Engineer: The target is an amidohydrolase from Mesorhizobium sp. 113-1-2: MKKLTSREDTSDILSNKGKLLPDLEALYKDIHAHPELSMQETRTAGIAADRLNDAGYEVTAGVGKTGVVGLLRNGKGPTVMLRADMDALPIAENTGLAYSSKVTATDPEGKTVPVGHMCGHDMHVAWLVGAATLFSKTRKDWKRTLMAVFQPGEETAQGAQAMIDDGLLERFPTPDVVLGQYVMVGPSGTVAGSAGPITSAADKKK

The starting nanobody, numbered sequentially along its chain, is: QVQLQESGGGLVQAGGSLRLSCAASGSISSIKSMGWYRQAPGKQREFVAISFKYTPLYAGSVKGRFTISRDNAKNTVYLQMNSLEPEDTAVYYCNVRPDYRDYWGQGTQVTVSA

A model of the two together, with the target as the first chain:
């Protein structure tokens, strides 16, 4: 059994992306035009669950309210989690795009607010759907368990805890590796000295 | 162009049942999901249920009492509403999104008396 580490194996998986790309672009635009606030992501979650089901994953929806977990067990090897966040921000979109959001929603305090995908979560959902689909179409080229996770409520820090409270750690395999995509923000024009710091670190996450 | 026609509303006593229907016509070949929303007097339109190809989703307030189902041959979505409460009184709207547009029906009134 080979791991997916050779250049040829990687190329075979990636060569299938060209057939999927127009479908994923349409998916991205659809999600962009229909953004949903944290913990209200019912439409995005349902679309993700359908796409994982179509790709042959074992799908569990409604984890921690709107979270979605898909498992594809493809032989021996580590369990790899791929994660994407689903929520949008209470911000009006002023981009002028043909698929720009005109959506409003009721926030937890009962106020009507505009909603827009301004942090790229719509793109991350489309990419995870794409990656999950490609891996399903190329099962002969790799071995392991893939765990696709669509997480609610990242912007409010509610979603991860809600999924844990609903048994994420007990109901599904423990991942050996977690992969996610994050937007890194740095000040434009900043000369970074040493700034790093201090952070100490991951254990200060709140 | 998509046209939506809701039906099945009416007056019912608390504890009763109704079944709503929404038939879609026109340029409907790409409809992937069909859903129900409702609006009570003086309130915002709120999500009730949405049917996808595989997994429907429900608002917490209706889960266990309402069931959404779909007849793809007729392009019709149904909402079976059981154990109705006065708080379910609202105009119920059908929604579909066959592309990047929302299409809404004209609504059907549901009134639940005590």
């Amino acid at each position: 059994m080979k791991k997916l580490t050779s250049r040829e194996d990687t190329s075979d998986i990636l060569s299938n992306k060209g057939k999927l790309l127009p479908d994923l672009e349409a998916l991205y635009k659809d999600i962009h035009a229909h953004p949903e606030l944290s913990m209200q992501e019912t439409r995005t979650a349902g679309i993700a669950a359908d796409r994982l089901n179509d790709a042959g994953y074992e799908v569990t929806a409604g984890v921690g309210k709107t979270g979605v977990v898909g498992l594809l067990r493809n032989g021996k090897g580590p369990t790899v989690m791929l994660r994407a966040d689903m929520d949008a921000l209470p911000i009006a979109e002023n981009t002028g795009l043909a698929y720009s959001s005109k959506v409003t929603a009721t926030d937890p305090e009962g106020k009507t607010v505009p909603v827009g995908h301004m942090c790229g979560h719509d793109m991350h959902v489309a990419w995870l759907v794409g990656a999950a689909t490609l891996f399903s179409k190329t099962r002969k080229d790799w071995k392991r368990t893939l765990m696709a996770v669509f997480q609610p409520g990242e912007e409010t820090a509610q979603g991860a805890q809600a999924m844990i409270d609903d048994g994420l750690l007990e109901r599904f395999p423990t991942p050996d590796v977690v992969l996610g995509q994050y937007v890194m923000v740095g000040p434009s024009g900043t000369v970074a000295g040493s700034a790093g710091p201090i952070t100490s670190a991951a254990d200060k996450k709140k | 162009q998509v046209q939506l026609q809701e039906s099945g509303g009416g007056l019912v006593q608390a504890g009763g049942s109704l079944r709503l229907s929404c038939a879609a016509s026109g340029s409907i070949s790409s409809i992937k999901s069909m859903g129900w929303y409702r609006q009570a007097p003086g309130k915002q339109r709120e999500f009730v249920a949405i049917s996808f190809k595989y997994t429907p989703l429900y608002a917490g307030s209706v889960k266990g009492r309402f069931t959404i189902s779909r007849d793809n041959a007729k392009n019709t979505v149904y909402l079976q509403m059981n154990s109705l409460e006065p708080e379910d009184t609202a105009v119920y709207y059908c929604n579909v999104r066959p592309d990047y547009r929302d299409y809404w029906g004209q609504g059907t009134q549901v009134t639940v008396s005590a």

Analyst: All structures and changes in binding described here are predictions, not measurements.

Engineer: The first round changes the binder's tyrosine 54 to isoleucine, in CDR2. What happens?

Analyst: It is predicted to diminish binding. Tyr54 rests against target Asp50 and Asn53, and its backbone hydrogen-bonds to Asp50. The variant has no reliable pose, so it is only an inference that a branched side chain cannot replace the flat ring.

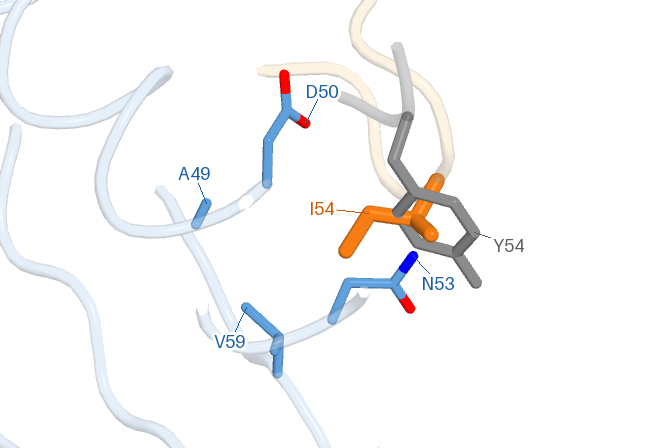
Tyrosine 54 to isoleucine, with the old side chain gray, the new one orange, and target Ala49, Asp50, Asn53 and Val59 blue. Each close-up shows one of several predicted models, with close polar atoms joined by dashes; a bond that most other predictions lack is treated as absent in the text.

Engineer: What about phenylalanine 52 to tyrosine, in the same loop?

Analyst: By the score, that is inferior to the starting design. Phe52 lies along a target helix, touching Arg43, Gly46, Ile47 and Asp50. The added hydroxyl may be hard to accommodate there, but the variant's placement is too uncertain to tell.

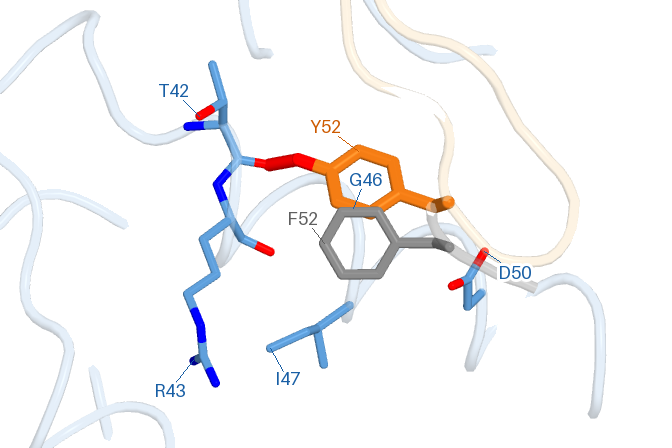
Phenylalanine 52 to tyrosine, beside target Arg43, Gly46, Ile47 and Asp50.

Engineer: And leucine 57 to tryptophan, also in CDR2?

Analyst: This swap is predicted to boost binding greatly. Leucine touches only target Thr42, whereas tryptophan also reaches Ala45, Gly46, Ala61, Gly62, Thr66 and Val68. These mostly small residues probably leave room for its broad ring to bury surface. Binder Arg97 and Tyr100 also gain backbone hydrogen bonds to target Arg43 and His34, respectively. Trp57 is carried forward.

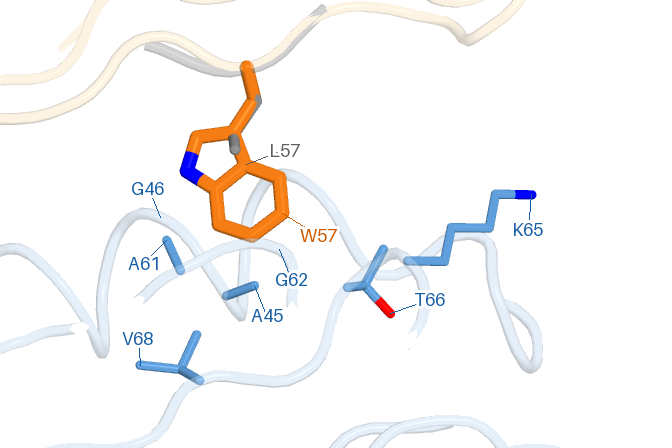
Leucine 57 to tryptophan, among target Ala45, Gly46, Ala61, Gly62, Thr66 and Val68.

Engineer: On that background, how does tyrosine 54 to methionine fare?

Analyst: It scores as far inferior to the best design so far. Binder Tyr54 now touches and hydrogen-bonds to target Asp54, on top of its earlier contacts. Methionine offers neither a ring nor a hydroxyl, which may explain the drop, though no trustworthy pose emerges.

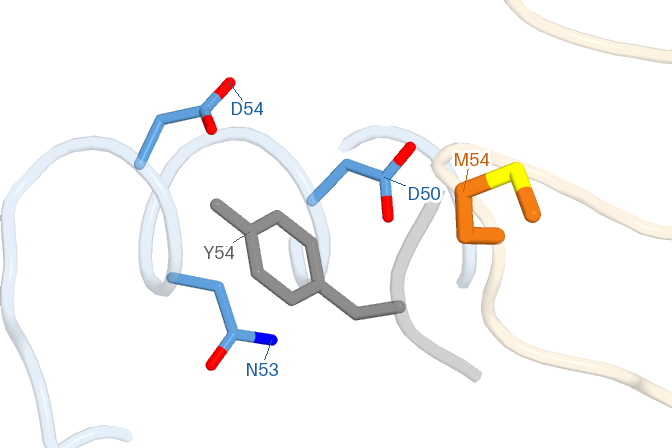
Tyrosine 54 to methionine, overlaid on the earlier design's pose near target Asp50, Asn53 and Asp54.

Engineer: In CDR3, what does arginine 97 to serine do?

Analyst: The result is superior by the score. Binder Arg97 contacts target His34 and Arg43, bringing two positive charges close together. Serine keeps the backbone hydrogen bond to Arg43 and presumably relieves the repulsion. Binder Asp102 also settles against His34, while Tyr100 loses its backbone bond to that residue. The best design so far now carries Trp57 and Ser97.

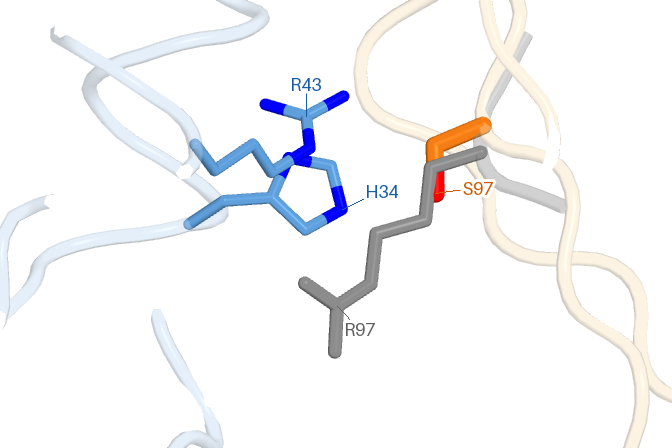
Arginine 97 to serine, next to target His34 and Arg43.

Engineer: This round takes tyrosine 54 to lysine. How does it compare?

Analyst: It is predicted to diminish binding sharply. Lysine retains the backbone bond to target Asp50 but loses the packing against Asp50, Asn53 and Asp54, and the hydrogen bond to Asp54. Binder Thr55 gains a hydrogen bond to Asn53, while Trp57 loses touch with target Gly62. Even beside two aspartates, a positive charge seems a poor substitute for the ring.

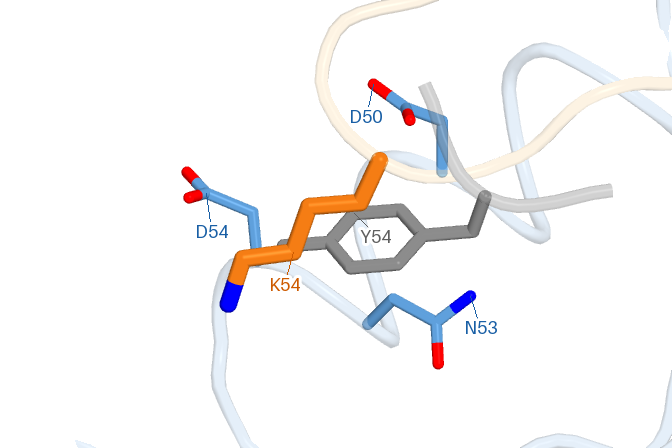
Tyrosine 54 to lysine, with target Asp50, Asn53 and Asp54.

Engineer: What follows from changing tryptophan 57 to leucine?

Analyst: That design is far inferior by the score. Contact with target Ala45, Gly46, Ala61, Gly62 and Thr66 disappears, leaving only Thr42. Binder Gln44 also loses a hydrogen bond to target Thr104, and Phe52 parts from target Arg43. The reversal suggests that the large ring steadies the wider interface.

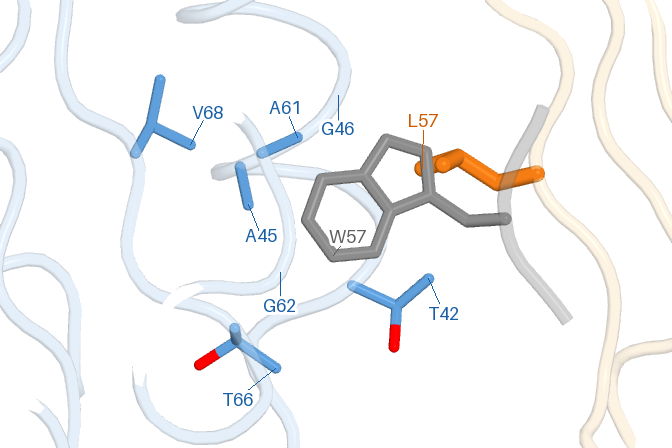
Tryptophan 57 to leucine, among target Thr42, Ala45, Gly46, Ala61, Gly62 and Thr66.

Engineer: How about lysine 53 to serine, in CDR2?

Analyst: Predicted binding diminishes. The backbone bond to target Asp50 survives, but serine cannot form lysine's salt bridge with target Asp54. Binder Tyr54 also leaves Asp54, instead touching target Val59 and hydrogen-bonding to its backbone. Those new contacts apparently do not make up for the losses.

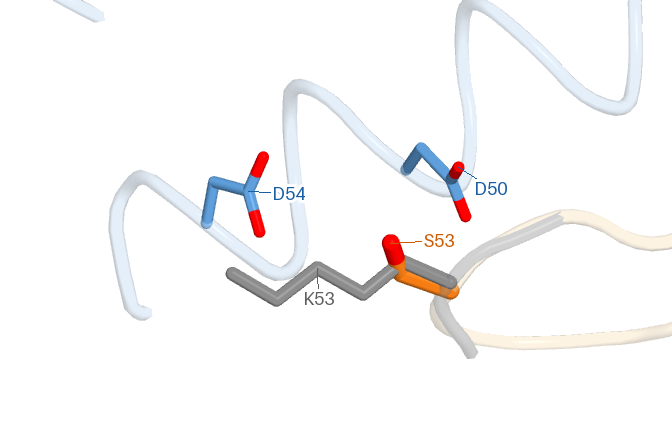
Lysine 53 to serine, near target Asp50 and Asp54.

Engineer: And tyrosine 54 to phenylalanine?

Analyst: The score rates it inferior. The ring still meets target Asp50, Asn53 and Asp54, and the backbone bond holds, but without the hydroxyl the hydrogen bond to Asp54 goes. Binder Lys32 also nears the like-charged target Arg51, and Trp57 loses target Gly62. The setback is milder than with methionine or lysine, suggesting that both ring and hydroxyl contribute.

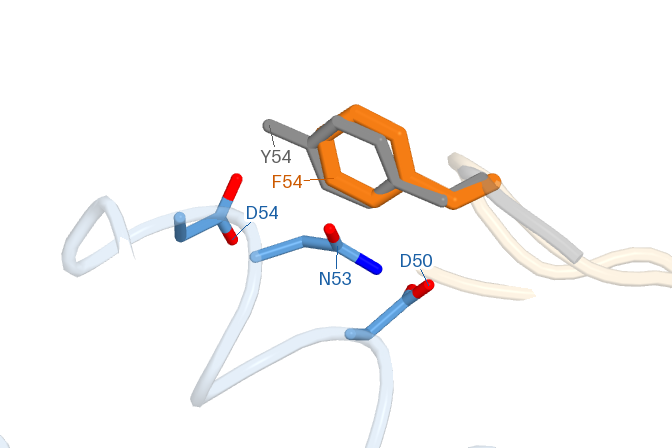
Tyrosine 54 to phenylalanine, beside target Asp50, Asn53 and Asp54.

Engineer: Back in CDR3, what comes of serine 97 to alanine?

Analyst: Predicted binding is essentially unchanged, so Ser97 stays. Alanine lacks the backbone bond to target Arg43 and only grazes Asp30, His34 and Arg43. This suggests that the earlier gain comes from removing arginine more than from anything particular to serine.

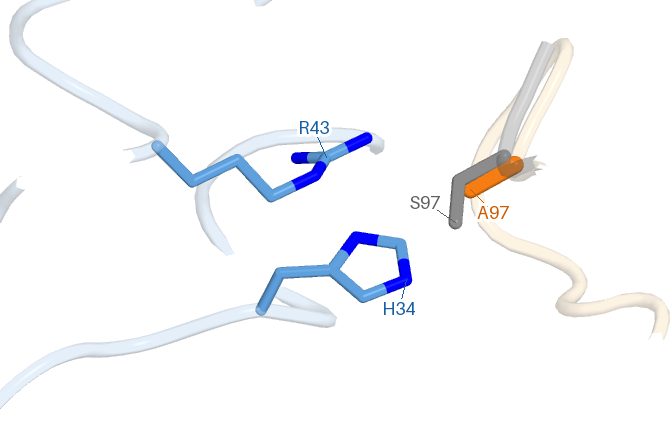
Serine 97 to alanine, with target His34 and Arg43.

Engineer: What is the prediction for tyrosine 54 to aspartate?

Analyst: Binding is expected to diminish greatly. The swap removes the ring that lies against target Asp50, Asn53 and Asp54, and would put a negative charge beside two others. Repulsion is plausible, but there is no dependable pose to confirm it.

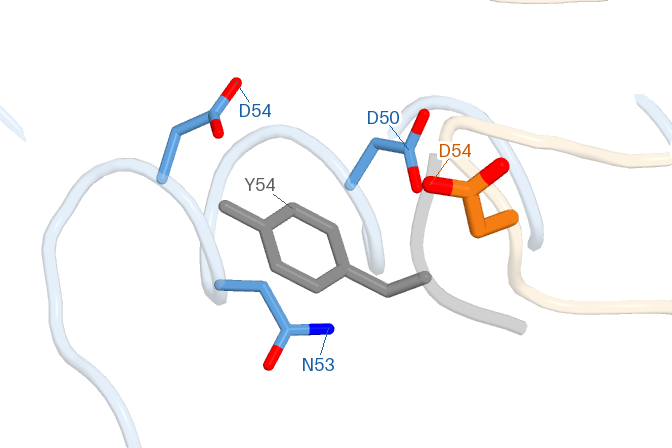
Tyrosine 54 to aspartate, overlaid on the earlier design's pose near target Asp50, Asn53 and Asp54.

Engineer: Suppose the swap is phenylalanine 52 to asparagine.

Analyst: By the score, it is far inferior. Asparagine still touches target Gly46 and Asp50 but no longer reaches Arg43 or Ile47. A small polar group probably covers this helix face poorly, since glycine leaves an open patch suited to a ring.

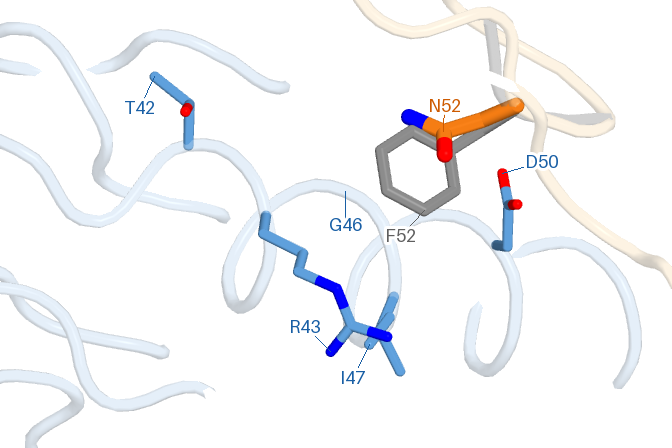
Phenylalanine 52 to asparagine, beside target Arg43, Gly46, Ile47 and Asp50.

Engineer: And phenylalanine 52 to leucine?

Analyst: That too is predicted to diminish binding substantially. Of the ring's four target partners, only Gly46 remains. Binder Ile50 and Lys53 pick up packing with target Arg43 and Asp54, respectively, while Gln44 loses a hydrogen bond to target Thr104. Hydrophobicity alone appears insufficient without phenylalanine's size and shape.

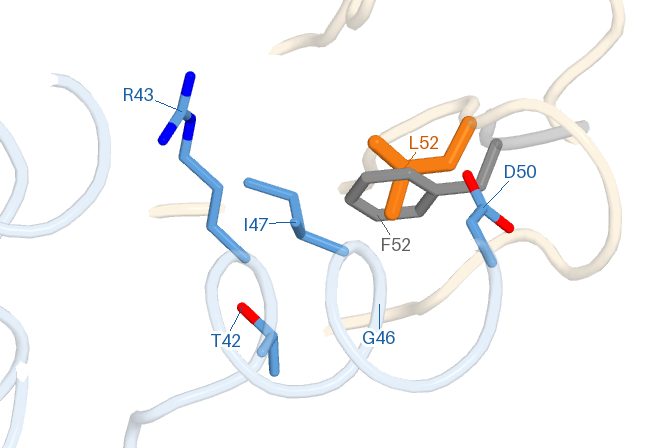
Phenylalanine 52 to leucine, with target Arg43, Gly46, Ile47 and Asp50.

Engineer: How does aspartate 102 to glutamine, in CDR3, turn out?

Analyst: It scores as inferior to the best design so far. Both side chains touch and hydrogen-bond to target His34, so the contacts do not explain the difference. Aspartate's charge or shorter length may matter.

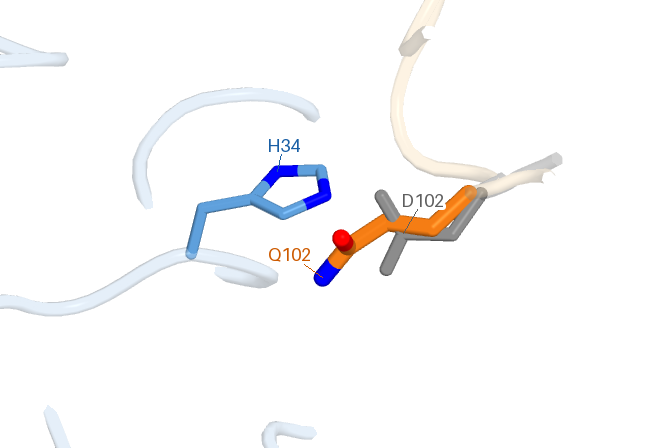
Aspartate 102 to glutamine, next to target His34.

Engineer: What about tryptophan 57 to isoleucine?

Analyst: The swap is predicted to diminish binding. Isoleucine keeps target Thr42 and Gly46 but misses Ala45, Ala61, Gly62 and Thr66. Binder Phe47 and Phe52 lose target Thr42 and Arg43, respectively, while Ile50 gains Arg43. Binder Lys32 forms a salt bridge with target Asp23 but also approaches Arg51. Like leucine, isoleucine seems too small to span this patch.

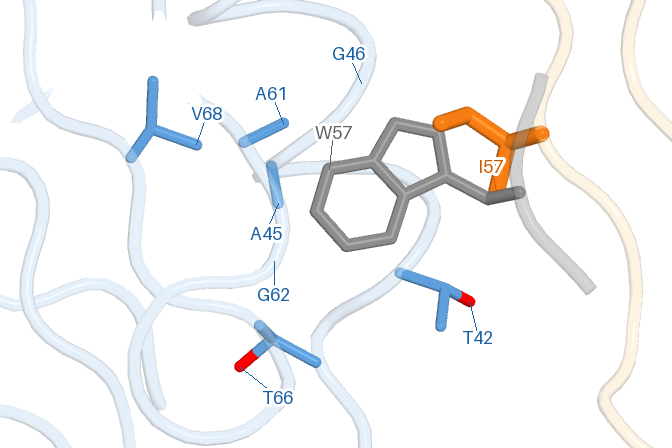
Tryptophan 57 to isoleucine, among target Thr42, Ala45, Gly46, Ala61, Gly62 and Thr66.

Engineer: And a round with tyrosine 100 to arginine, in CDR3?

Analyst: The variant is inferior by the score. Binder Tyr100 sits against target Lys29, Ala98 and Tyr99, and arginine trades Ala98 for Ala33. Binder Ser97 gains a hydrogen bond to target Arg43, but Gln44 loses one to target Thr104, and Asp102 loses its packing with target His34. A positive charge near Lys29 may add to the cost.

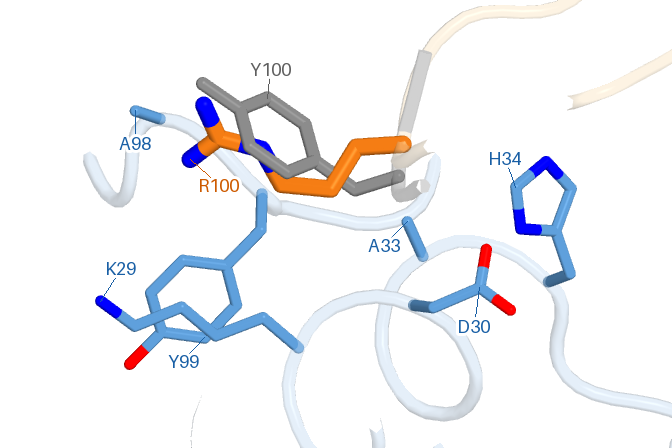
Tyrosine 100 to arginine, near target Lys29, Ala33, Ala98 and Tyr99.

Engineer: Which design is best overall?

Analyst: The one combining leucine 57 to tryptophan with arginine 97 to serine. It is far superior to the start by the score, and its interface is confidently predicted. Its sequence is: QVQLQESGGGLVQAGGSLRLSCAASGSISSIKSMGWYRQAPGKQREFVAISFKYTPWYAGSVKGRFTISRDNAKNTVYLQMNSLEPEDTAVYYCNVSPDYRDYWGQGTQVTVSA

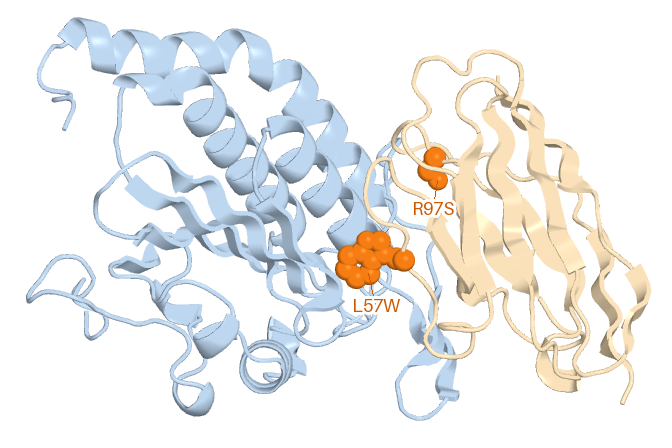
The final complex, with the target pale blue, the binder pale orange, and the changed side chains, Trp57 and Ser97, as orange spheres.

Engineer: So what does this target want from a binder?

Analyst: The predictions favor an aromatic CDR2 laid along the target helix that runs from Thr42 to Asp54. Binder Trp57 spans from that helix to target Ala61, Gly62 and Thr66, and Phe52 covers the surface around target Gly46. At the helix's acidic end, binder Lys53 supplies a salt bridge, and Tyr54 both a ring and a hydrogen bond.

In CDR3, they favor a small neutral residue at 97 near target Arg43, tyrosine at 100 against target Lys29, and aspartate at 102 beside target His34. Framework Gln44 and Phe47 also contact the target, though no swap tests them.

They argue against smaller aliphatic side chains at 57, shrinking the side chain or adding a hydroxyl at 52, removing the charge at 53, and placing arginine at 97 or 100. At 54, none of the alternatives tried matches tyrosine, with methionine and either charge faring worst.